A minibinder against Staphylococcus aureus dihydrofolate reductase

The target was dihydrofolate reductase from Staphylococcus aureus, the enzyme that reduces dihydrofolate to tetrahydrofolate. The site spanned several strands and adjoining loops, mixing hydrophobic and charged side chains.

Target sequence: TLSILVAHDLQRVIGFENQLPWHLPNDLKHVKKLSTGHTLVMGRKTFESIGKPLPNRRNVVLTSDTSFNVEGVDVIHSIEDIYQLPGHVFIFGGQTLFEEMIDKVDDMYITVIEGKFRGDTFFPPYTFEDWEVASSVEGKLDEKNTIPHTFLHLIRKK

Starting binder, 79 residues: NNIDPSDEAFRKKVANFKPAAELIFLLIRMKTELIQRLIRRVEDGEDVGENKRKVMQQFREIRQLLRNLYEDYEYVFLN

The two are predicted to dock like this:
């Protein structure tokens, strides 16, 4: 199964200056819950943003840099290599990888951050004419999670 | 090549407005459905205080989503 895993705001911002524009621990827990035991595929800039491989899952970085070698990280050099990865694979970003893969994935796990943030990177446009909402779960607000957010699972319509 | 640059900028704004508006409408629809379920729980006496607070929170979120939609509309069509 090939899925997208992303958090984007109301205008599909996903980043600003190589960082998330928001602080939302609930989304980090959501990512952990979905991807533990599975595989994340990300671009180099996304990997550099998180700084180290996420534990208890396979971390794959797609890059043309043949010198890239980080302990705990598998490297691939072509989009086609993604299709050879076993198990459940989550496309984790950034913008270029989402653009290349949105027409290829089976489903999308999207955290909608219900605000507008300054951003320089975006998730590609999509329409609910093409995507069925399989589930929708309101994120719980508390003192550490103050931005309204909704967890969507979207499956491609036939 | 026949496209006036100002027309291209407008078309791009409309193209960005459509998916954002679809998303906002979807979120409002889902929050409205949740509000209906929460009101039913309040009517049945289930966790009345907490469910009333959840209803109020959902209405505040809908209000903010509508404000965001109006801002998007104004940016695209009224400037």
């Amino acid at each position: 199964t090939l899925s997208i895993l992303v958090a984007h705001d109301l205008q599909r911002v996903i980043g600003f200056e190589n960082q998330l524009p928001w602080h939302l621990p609930n989304d980090l827990k959501h990512v952990k819950k979905l991807s533990t035991g599975h595989t994340l595929v990300m671009g180099r800039k996304t990997f550099e943003s998180i700084g180290k491989p996420l534990p208890n899952r396979r971390n794959v970085v797609l890059t043309s840099d043949t010198s890239f070698n980080v302990e705990g990280v598998d490297v691939i050099h072509s989009i086609e290599d993604i299709y050879q990865l076993p198990g459940h694979v989550f496309i984790f970003g950034g913008q270029t990888l989402f653009e290349e893969m949105i027409d290829k994935v089976d489903d999308m796990y999207i955290t909608v951050i219900e605000g507008k943030f300054r951003g320089d990177t975006f998730f590609p446009p999509y329409t609910f004419e093409d995507w069925e909402v399989a589930s929708s779960v309101e994120g719980k607000l508390d003192e550490k999670n103050t931005i309204p957010h909704t967890f969507l699972h979207l499956i491609r319509k036939k | 090549n026949n496209i006036d640059p100002s027309d291209e900028a407008f078309r791009k704004k409309v193209a960005n407005f459509k998916p954002a508006a679809e998303l906002i409408f979807l979120l409002i629809r889902m929050k409205t459905e949740l509000i209906q379920r929460l009101i039913r729980r309040v009517e049945d006496g289930e966790d009345v205080g907490e469910n009333k607070r959840k209803v109020m929170q959902q209405f505040r979120e809908i209000r903010q989503l509508l404000r965001n939609l109006y801002e998007d509309y104004e940016y695209v069509f009224l400037n």

All structures and outcomes here were computed from models of the interface, not measured. The binder faced the site with helix 1 (contact positions from 16 to 34) and helix 2 (from 57 to 72). Residues cited outside the range 16 to 72 belong to the target. Each variant was made from and compared with the baseline, the best design up to that point.

The first variant was Pro19Leu, where proline had only grazed the target's Arg12, Pro125 and Tyr126. Predicted binding was essentially unchanged. Leucine lay against Arg12, Tyr126 and Phe128, but binder Glu22 lost its hydrogen bonds, possibly cancelling the gain.

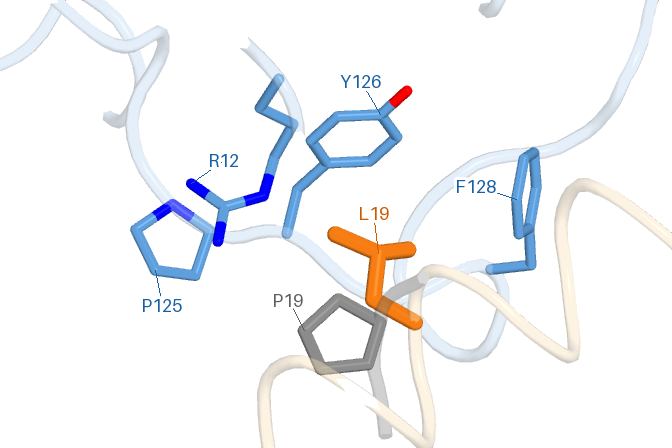
Pro19Leu near target Arg12, Tyr126 and Phe128, with the old side chain gray, the new one orange and target residues blue. The close-ups each come from a single predicted structure, whose polar contacts are dashed; only those that persist from model to model count as bonds in the text.

Leu23Phe + Met30Arg + Asn68Ile changed a leucine touching target Leu10, Val112 and Phe128, a methionine on Val133 and Ser136, and an asparagine on Leu10 and Lys116. Predicted binding was far weaker. Phenylalanine also reached His8 and Leu152, but hydrogen bonds from binder positions 22 and 68 disappeared. Crowding by the ring or a charge beside Val133 may have contributed, though neither was tested alone.

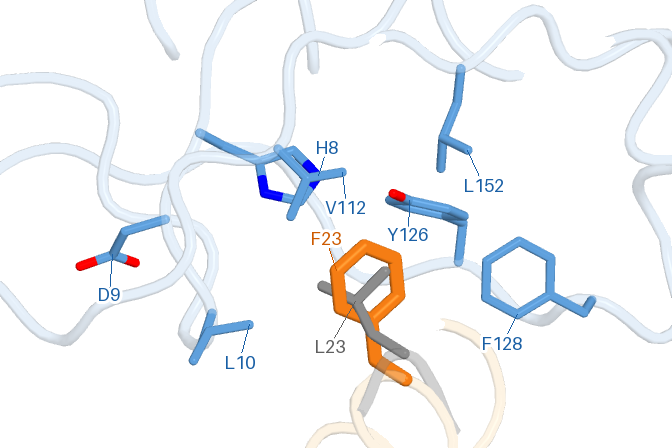
Leu23Phe among target His8, Leu10, Val112, Phe128 and Leu152.

Asp72Met replaced an aspartate that made a hydrogen bond to target Gln11 and a salt bridge to Lys116. The mutation was predicted to improve binding and entered the baseline. Methionine rested against both residues, and binder Ile24 gained contact with Leu10. Nonpolar packing may have repaid the loss of polar bonds, for which water competes.

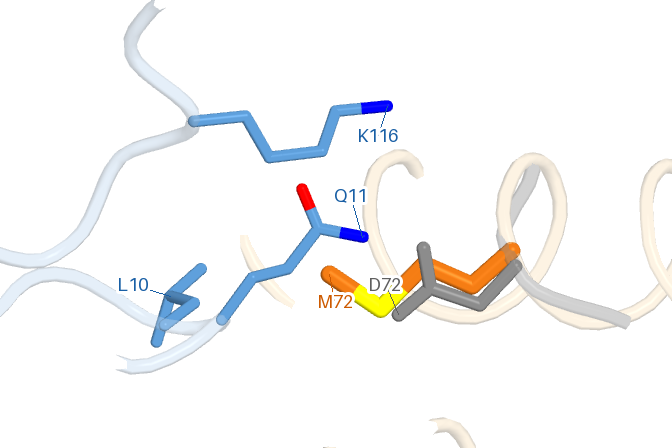
Asp72Met beside target Leu10, Gln11 and Lys116.

Glu61Gln neutralized a glutamate that touched target Pro148 and sat near the acidic Glu114 and Glu138. Expected affinity stayed about level. Glutamine kept the Pro148 contact, suggesting that the repulsion had cost little.

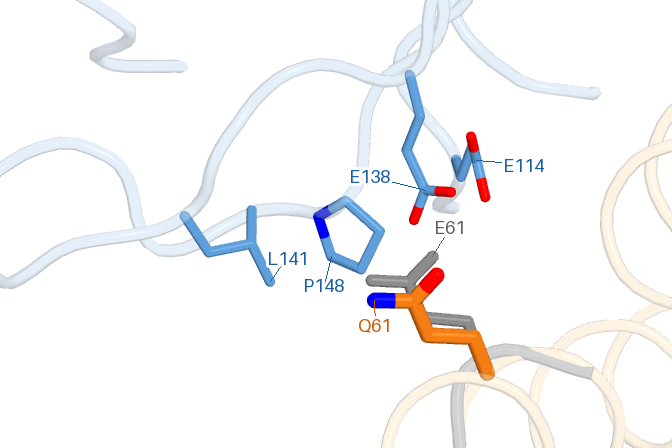
Glu61Gln near target Glu114, Glu138 and Pro148.

Leu34Asn + Glu61Arg reversed that same charge and replaced a leucine lying against target Glu138. By the score, this was a tie. Asparagine hydrogen-bonded to Glu138, while arginine formed a salt bridge with it and touched Leu141. The cost of stripping water from these groups may have offset their pairing.

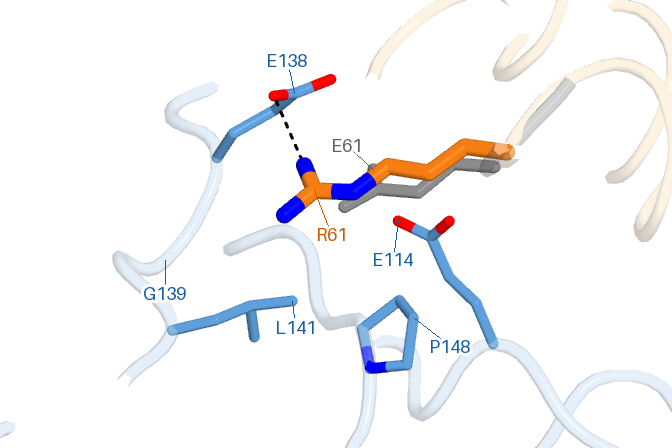
Glu61Arg with target Glu114, Glu138 and Leu141.

Asn68Tyr put a ring where asparagine met target Leu10 and Lys116. Predicted binding hardly moved. Tyrosine kept both partners and added Gly115, but two helix 1 contacts lapsed, perhaps balancing the addition.

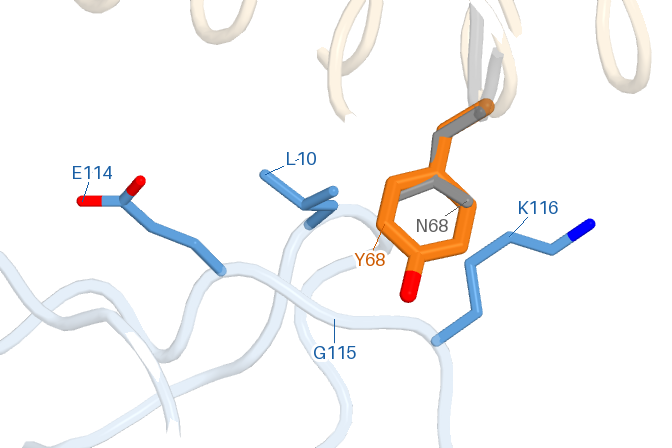
Asn68Tyr beside target Leu10, Gly115 and Lys116.

Met72Leu exchanged the methionine on target Gln11 and Lys116 for a branched side chain. No real change in affinity was expected. Leucine retained only Gln11, and binder Asn68 and Glu71 also let go of Lys116, so contact with that lysine appeared dispensable.

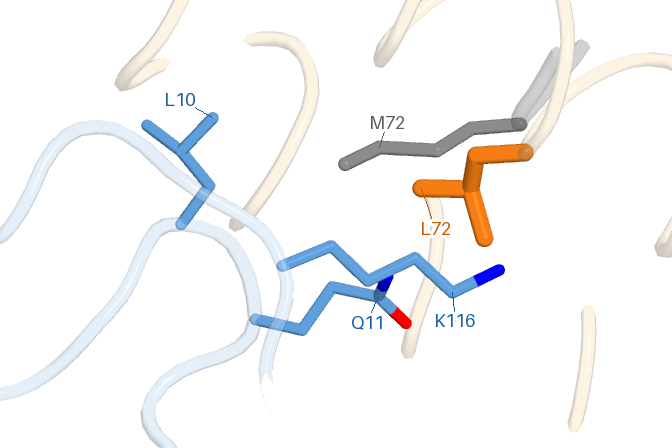
Met72Leu near target Leu10, Gln11 and Lys116.

Glu22Asp + Asn68Asp shortened a glutamate hydrogen-bonded to target Thr127 and the Phe128 backbone, and charged the residue touching Leu10 and Lys116. The variant was comparable to the baseline by the score. Asp22 lost those bonds and only brushed Phe128, while Asp68 kept its partners. A new hydrogen bond from binder Asn16 to Arg12 may have compensated.

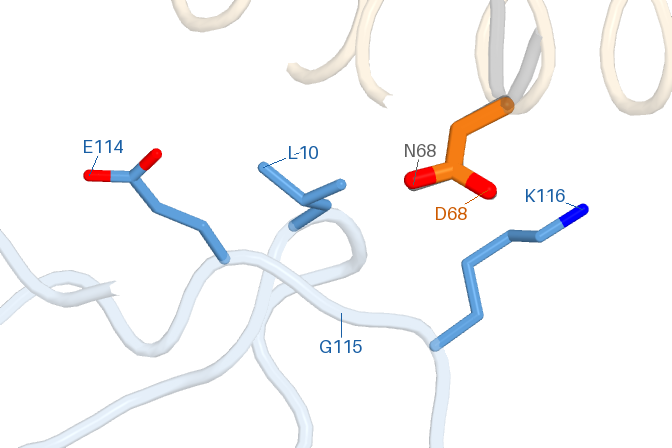
Asn68Asp beside target Leu10 and Lys116.

Met30Leu + Asn68Tyr altered the methionine, which now touched target Ser136 and Leu152, and the asparagine on Leu10 and Lys116. The pair was predicted to impair binding severely, and the binder could not be placed reliably. Tyrosine alone had been tolerated, which implicated Leu30 in this background or the combination, but no contacts were available to explain it.

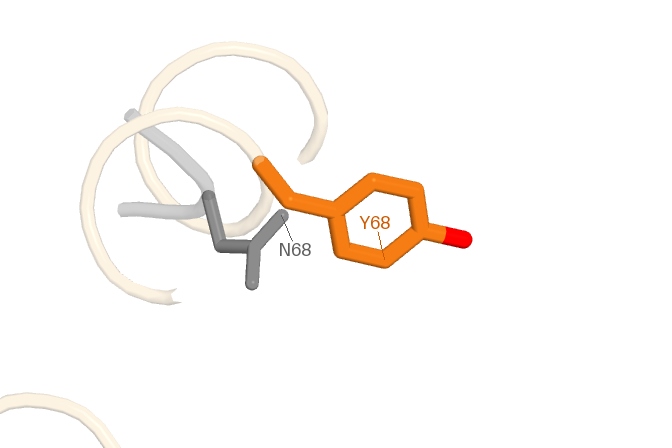
Asn68Tyr, with the old binder laid onto the new pose and no target residue close enough to draw.

Leu26Met + Glu61Trp changed a leucine on target Phe128 and Val133 and the glutamate on Pro148. Predicted affinity was much the same. Methionine kept both partners and tryptophan covered Leu141 and Pro148, while binder Met72 lost Lys116. Extra bulk at 61 seemed to fit without a net benefit.

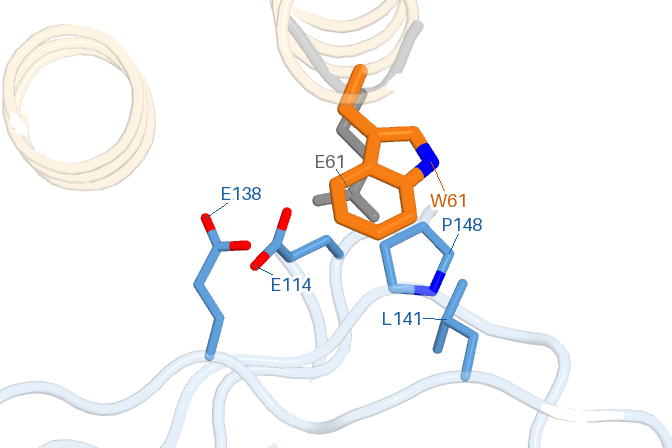
Glu61Trp near target Glu138, Leu141 and Pro148.

Pro19Asp + Asn68Tyr + Met72Asp replaced the proline near target Arg12, the asparagine on Leu10 and Lys116, and the methionine on Gln11 and Lys116. Together they left predicted binding about level. Asp19 formed a salt bridge with Arg12, Asp72 formed one with Lys116, and tyrosine added Gly115. Since aspartate at 72 had earlier been inferior to methionine, the other two mutations may have made up the difference.

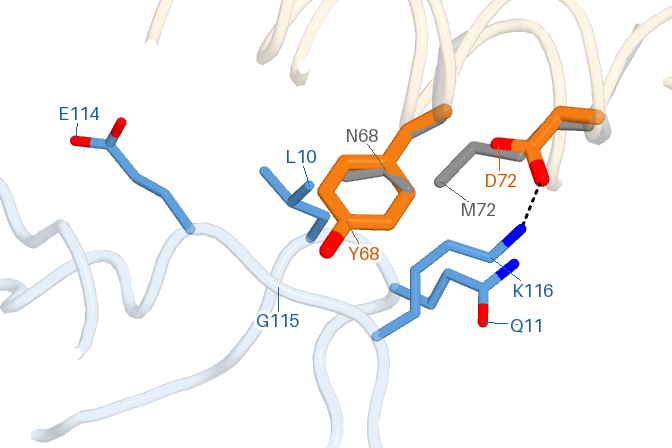
Asn68Tyr and Met72Asp with target Leu10, Gln11, Gly115 and Lys116.

Glu22Asp + Leu34Lys + Asn68Tyr changed the glutamate bonded to target Thr127 and Phe128, the leucine on Glu138, and the asparagine on Leu10 and Lys116. This variant was expected to reduce affinity. Lysine gained a salt bridge to Glu138 and tyrosine reached Gly115, but position 22 lost its hydrogen bonds and binder Met72 left Lys116. Asp22 and Tyr68 had each been tolerated elsewhere, so Lys34 or the combination was the likelier cause.

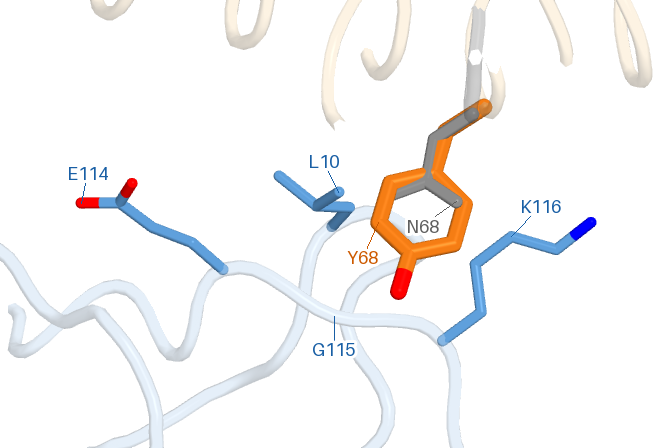
Asn68Tyr near target Leu10, Glu114, Gly115 and Lys116.

Leu65Asp + Asn68Asp + Glu71Trp replaced two residues touching target Leu10 and a glutamate salt-bridged to Lys116. It was far inferior by the score, and no dependable binding arrangement emerged. Asp68 had been tolerated before. A carboxylate at 65 against hydrophobic Leu10 was a plausible cause, although the tryptophan could not be excluded.

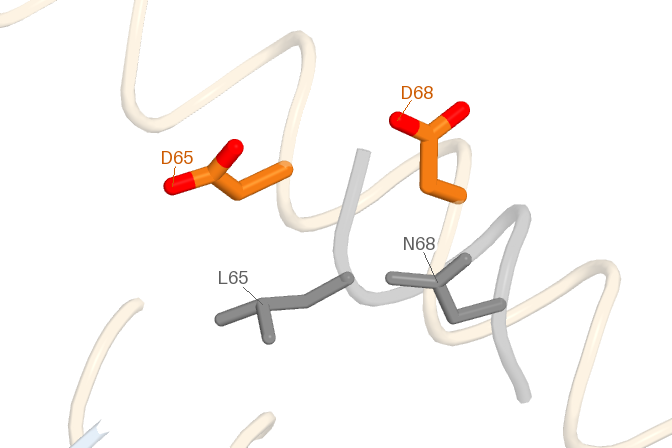
Leu65Asp and Asn68Asp, with the old binder overlaid on the new pose and no target residue within drawing range.

Glu22Val removed the carboxylate that bonded to target Thr127 and the Phe128 backbone. Predicted binding held steady. Valine made only glancing contact with Phe128, suggesting that those hydrogen bonds contributed little overall.

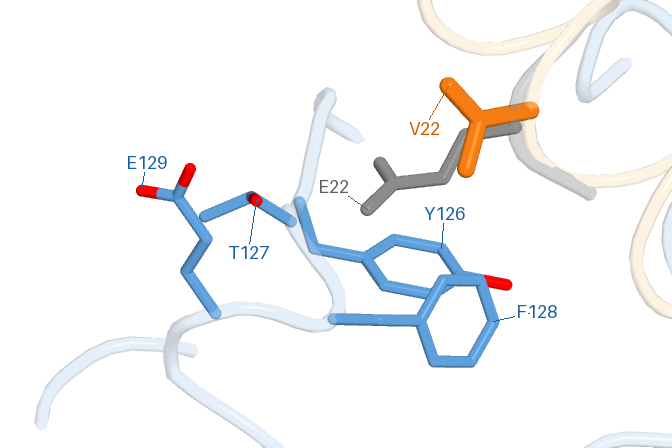
Glu22Val beside target Thr127, Phe128 and Glu129.

Pro19Val + Glu22Asp + Tyr70Arg changed the proline skimming target Arg12, Pro125 and Tyr126, the glutamate on Thr127 and Phe128, and a tyrosine without a consistent target partner. Predicted binding was slightly stronger, and all three joined Met72 in the baseline. Valine settled against Arg12, which also gained a hydrogen bond with binder Asn16. Asp22 only brushed Phe128, and Arg70 found no lasting partner. Closer engagement of Arg12 may have helped, but no mutation could be credited alone.

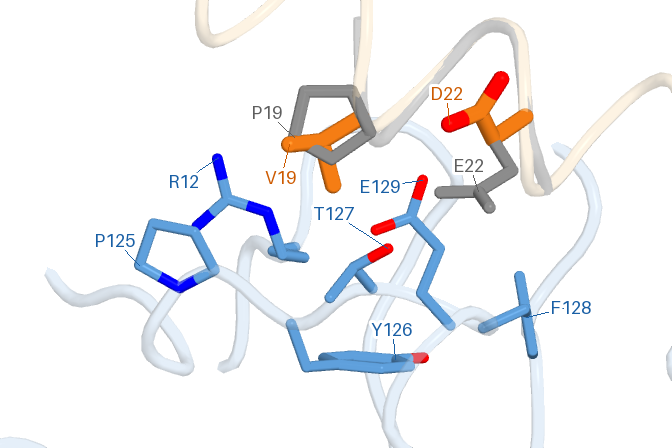
Pro19Val and Glu22Asp with target Arg12, Pro125, Thr127 and Phe128.

Leu26Asn + Met30Leu replaced the leucine on target Phe128 and Val133 and a methionine that by then touched only Ser136. The pair was expected to enhance affinity slightly and was carried forward. Asn26 kept Phe128, while Leu30 covered Val133 and Ser136. Binder Asp22 gained a hydrogen bond to the Phe128 backbone, and Leu27 traded Glu114 for Val112. Given the poor result of Met30Leu + Asn68Tyr, Leu30 seemed to depend on context, perhaps needing a smaller neighbor one helical turn away at 26.

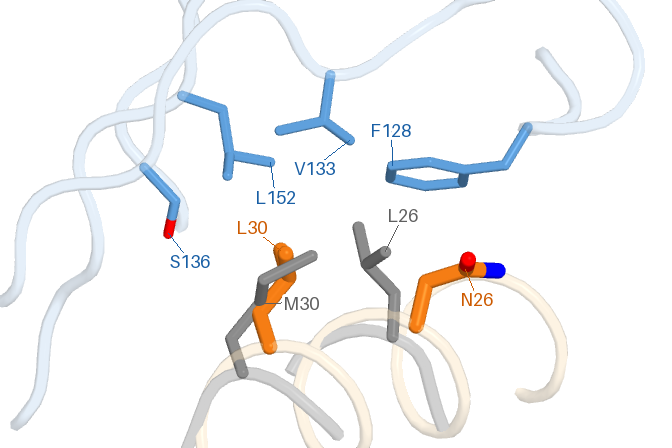
Leu26Asn and Met30Leu with target Phe128, Val133, Ser136 and Leu152.

Val19Ala + Asp22Glu trimmed the valine on target Arg12 and Pro125 and lengthened the aspartate bonded to Thr127 and Phe128. Predicted binding was similar, so the baseline stood. Alanine scarcely reached Arg12, while glutamate kept both hydrogen bonds and leaned on Thr127, possibly an even trade.

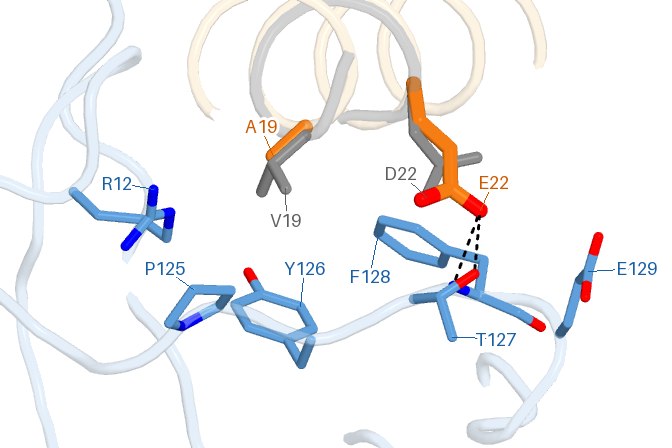
Val19Ala and Asp22Glu near target Arg12, Pro125, Thr127 and Phe128.

The best design overall was Pro19Val + Glu22Asp + Leu26Asn + Met30Leu + Tyr70Arg + Asp72Met. It was far superior to the start by the score, and its interface was predicted with confidence.

Final sequence: NNIDPSDEAFRKKVANFKVAADLIFNLIRLKTELIQRLIRRVEDGEDVGENKRKVMQQFREIRQLLRNLREMYEYVFLN

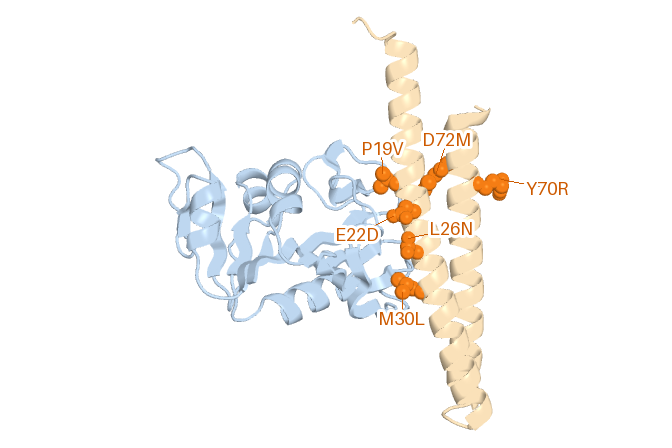
The whole final complex, with the target pale blue, the binder pale orange and side chains that differ from the start as orange spheres.

For this target, the predictions favored a hydrophobic center of moderately sized side chains. Binder Leu23, Ile24, Leu65 and Met72 gathered around target Leu10, Leu23 and Leu27 covered Val112, and Leu30, accompanied by Asn26, lay on Val133 and Ser136. Methionine at 72 was the only individually isolated gain, and leucine served about as well.

Around that center, the favored design placed binder Val19 and Asn16 against target Arg12 and kept Lys31, which was never varied, between Glu114 and Glu138. Binder positions 22, 61 and 68 accepted varied chemistry, and added salt bridges brought no clear predicted benefit. The predictions disfavored combinations containing Phe23 with Arg30, Asp65 with Trp71, Leu30 with Tyr68 while Leu26 remained, or, less severely, Lys34 with Asp22 and Tyr68.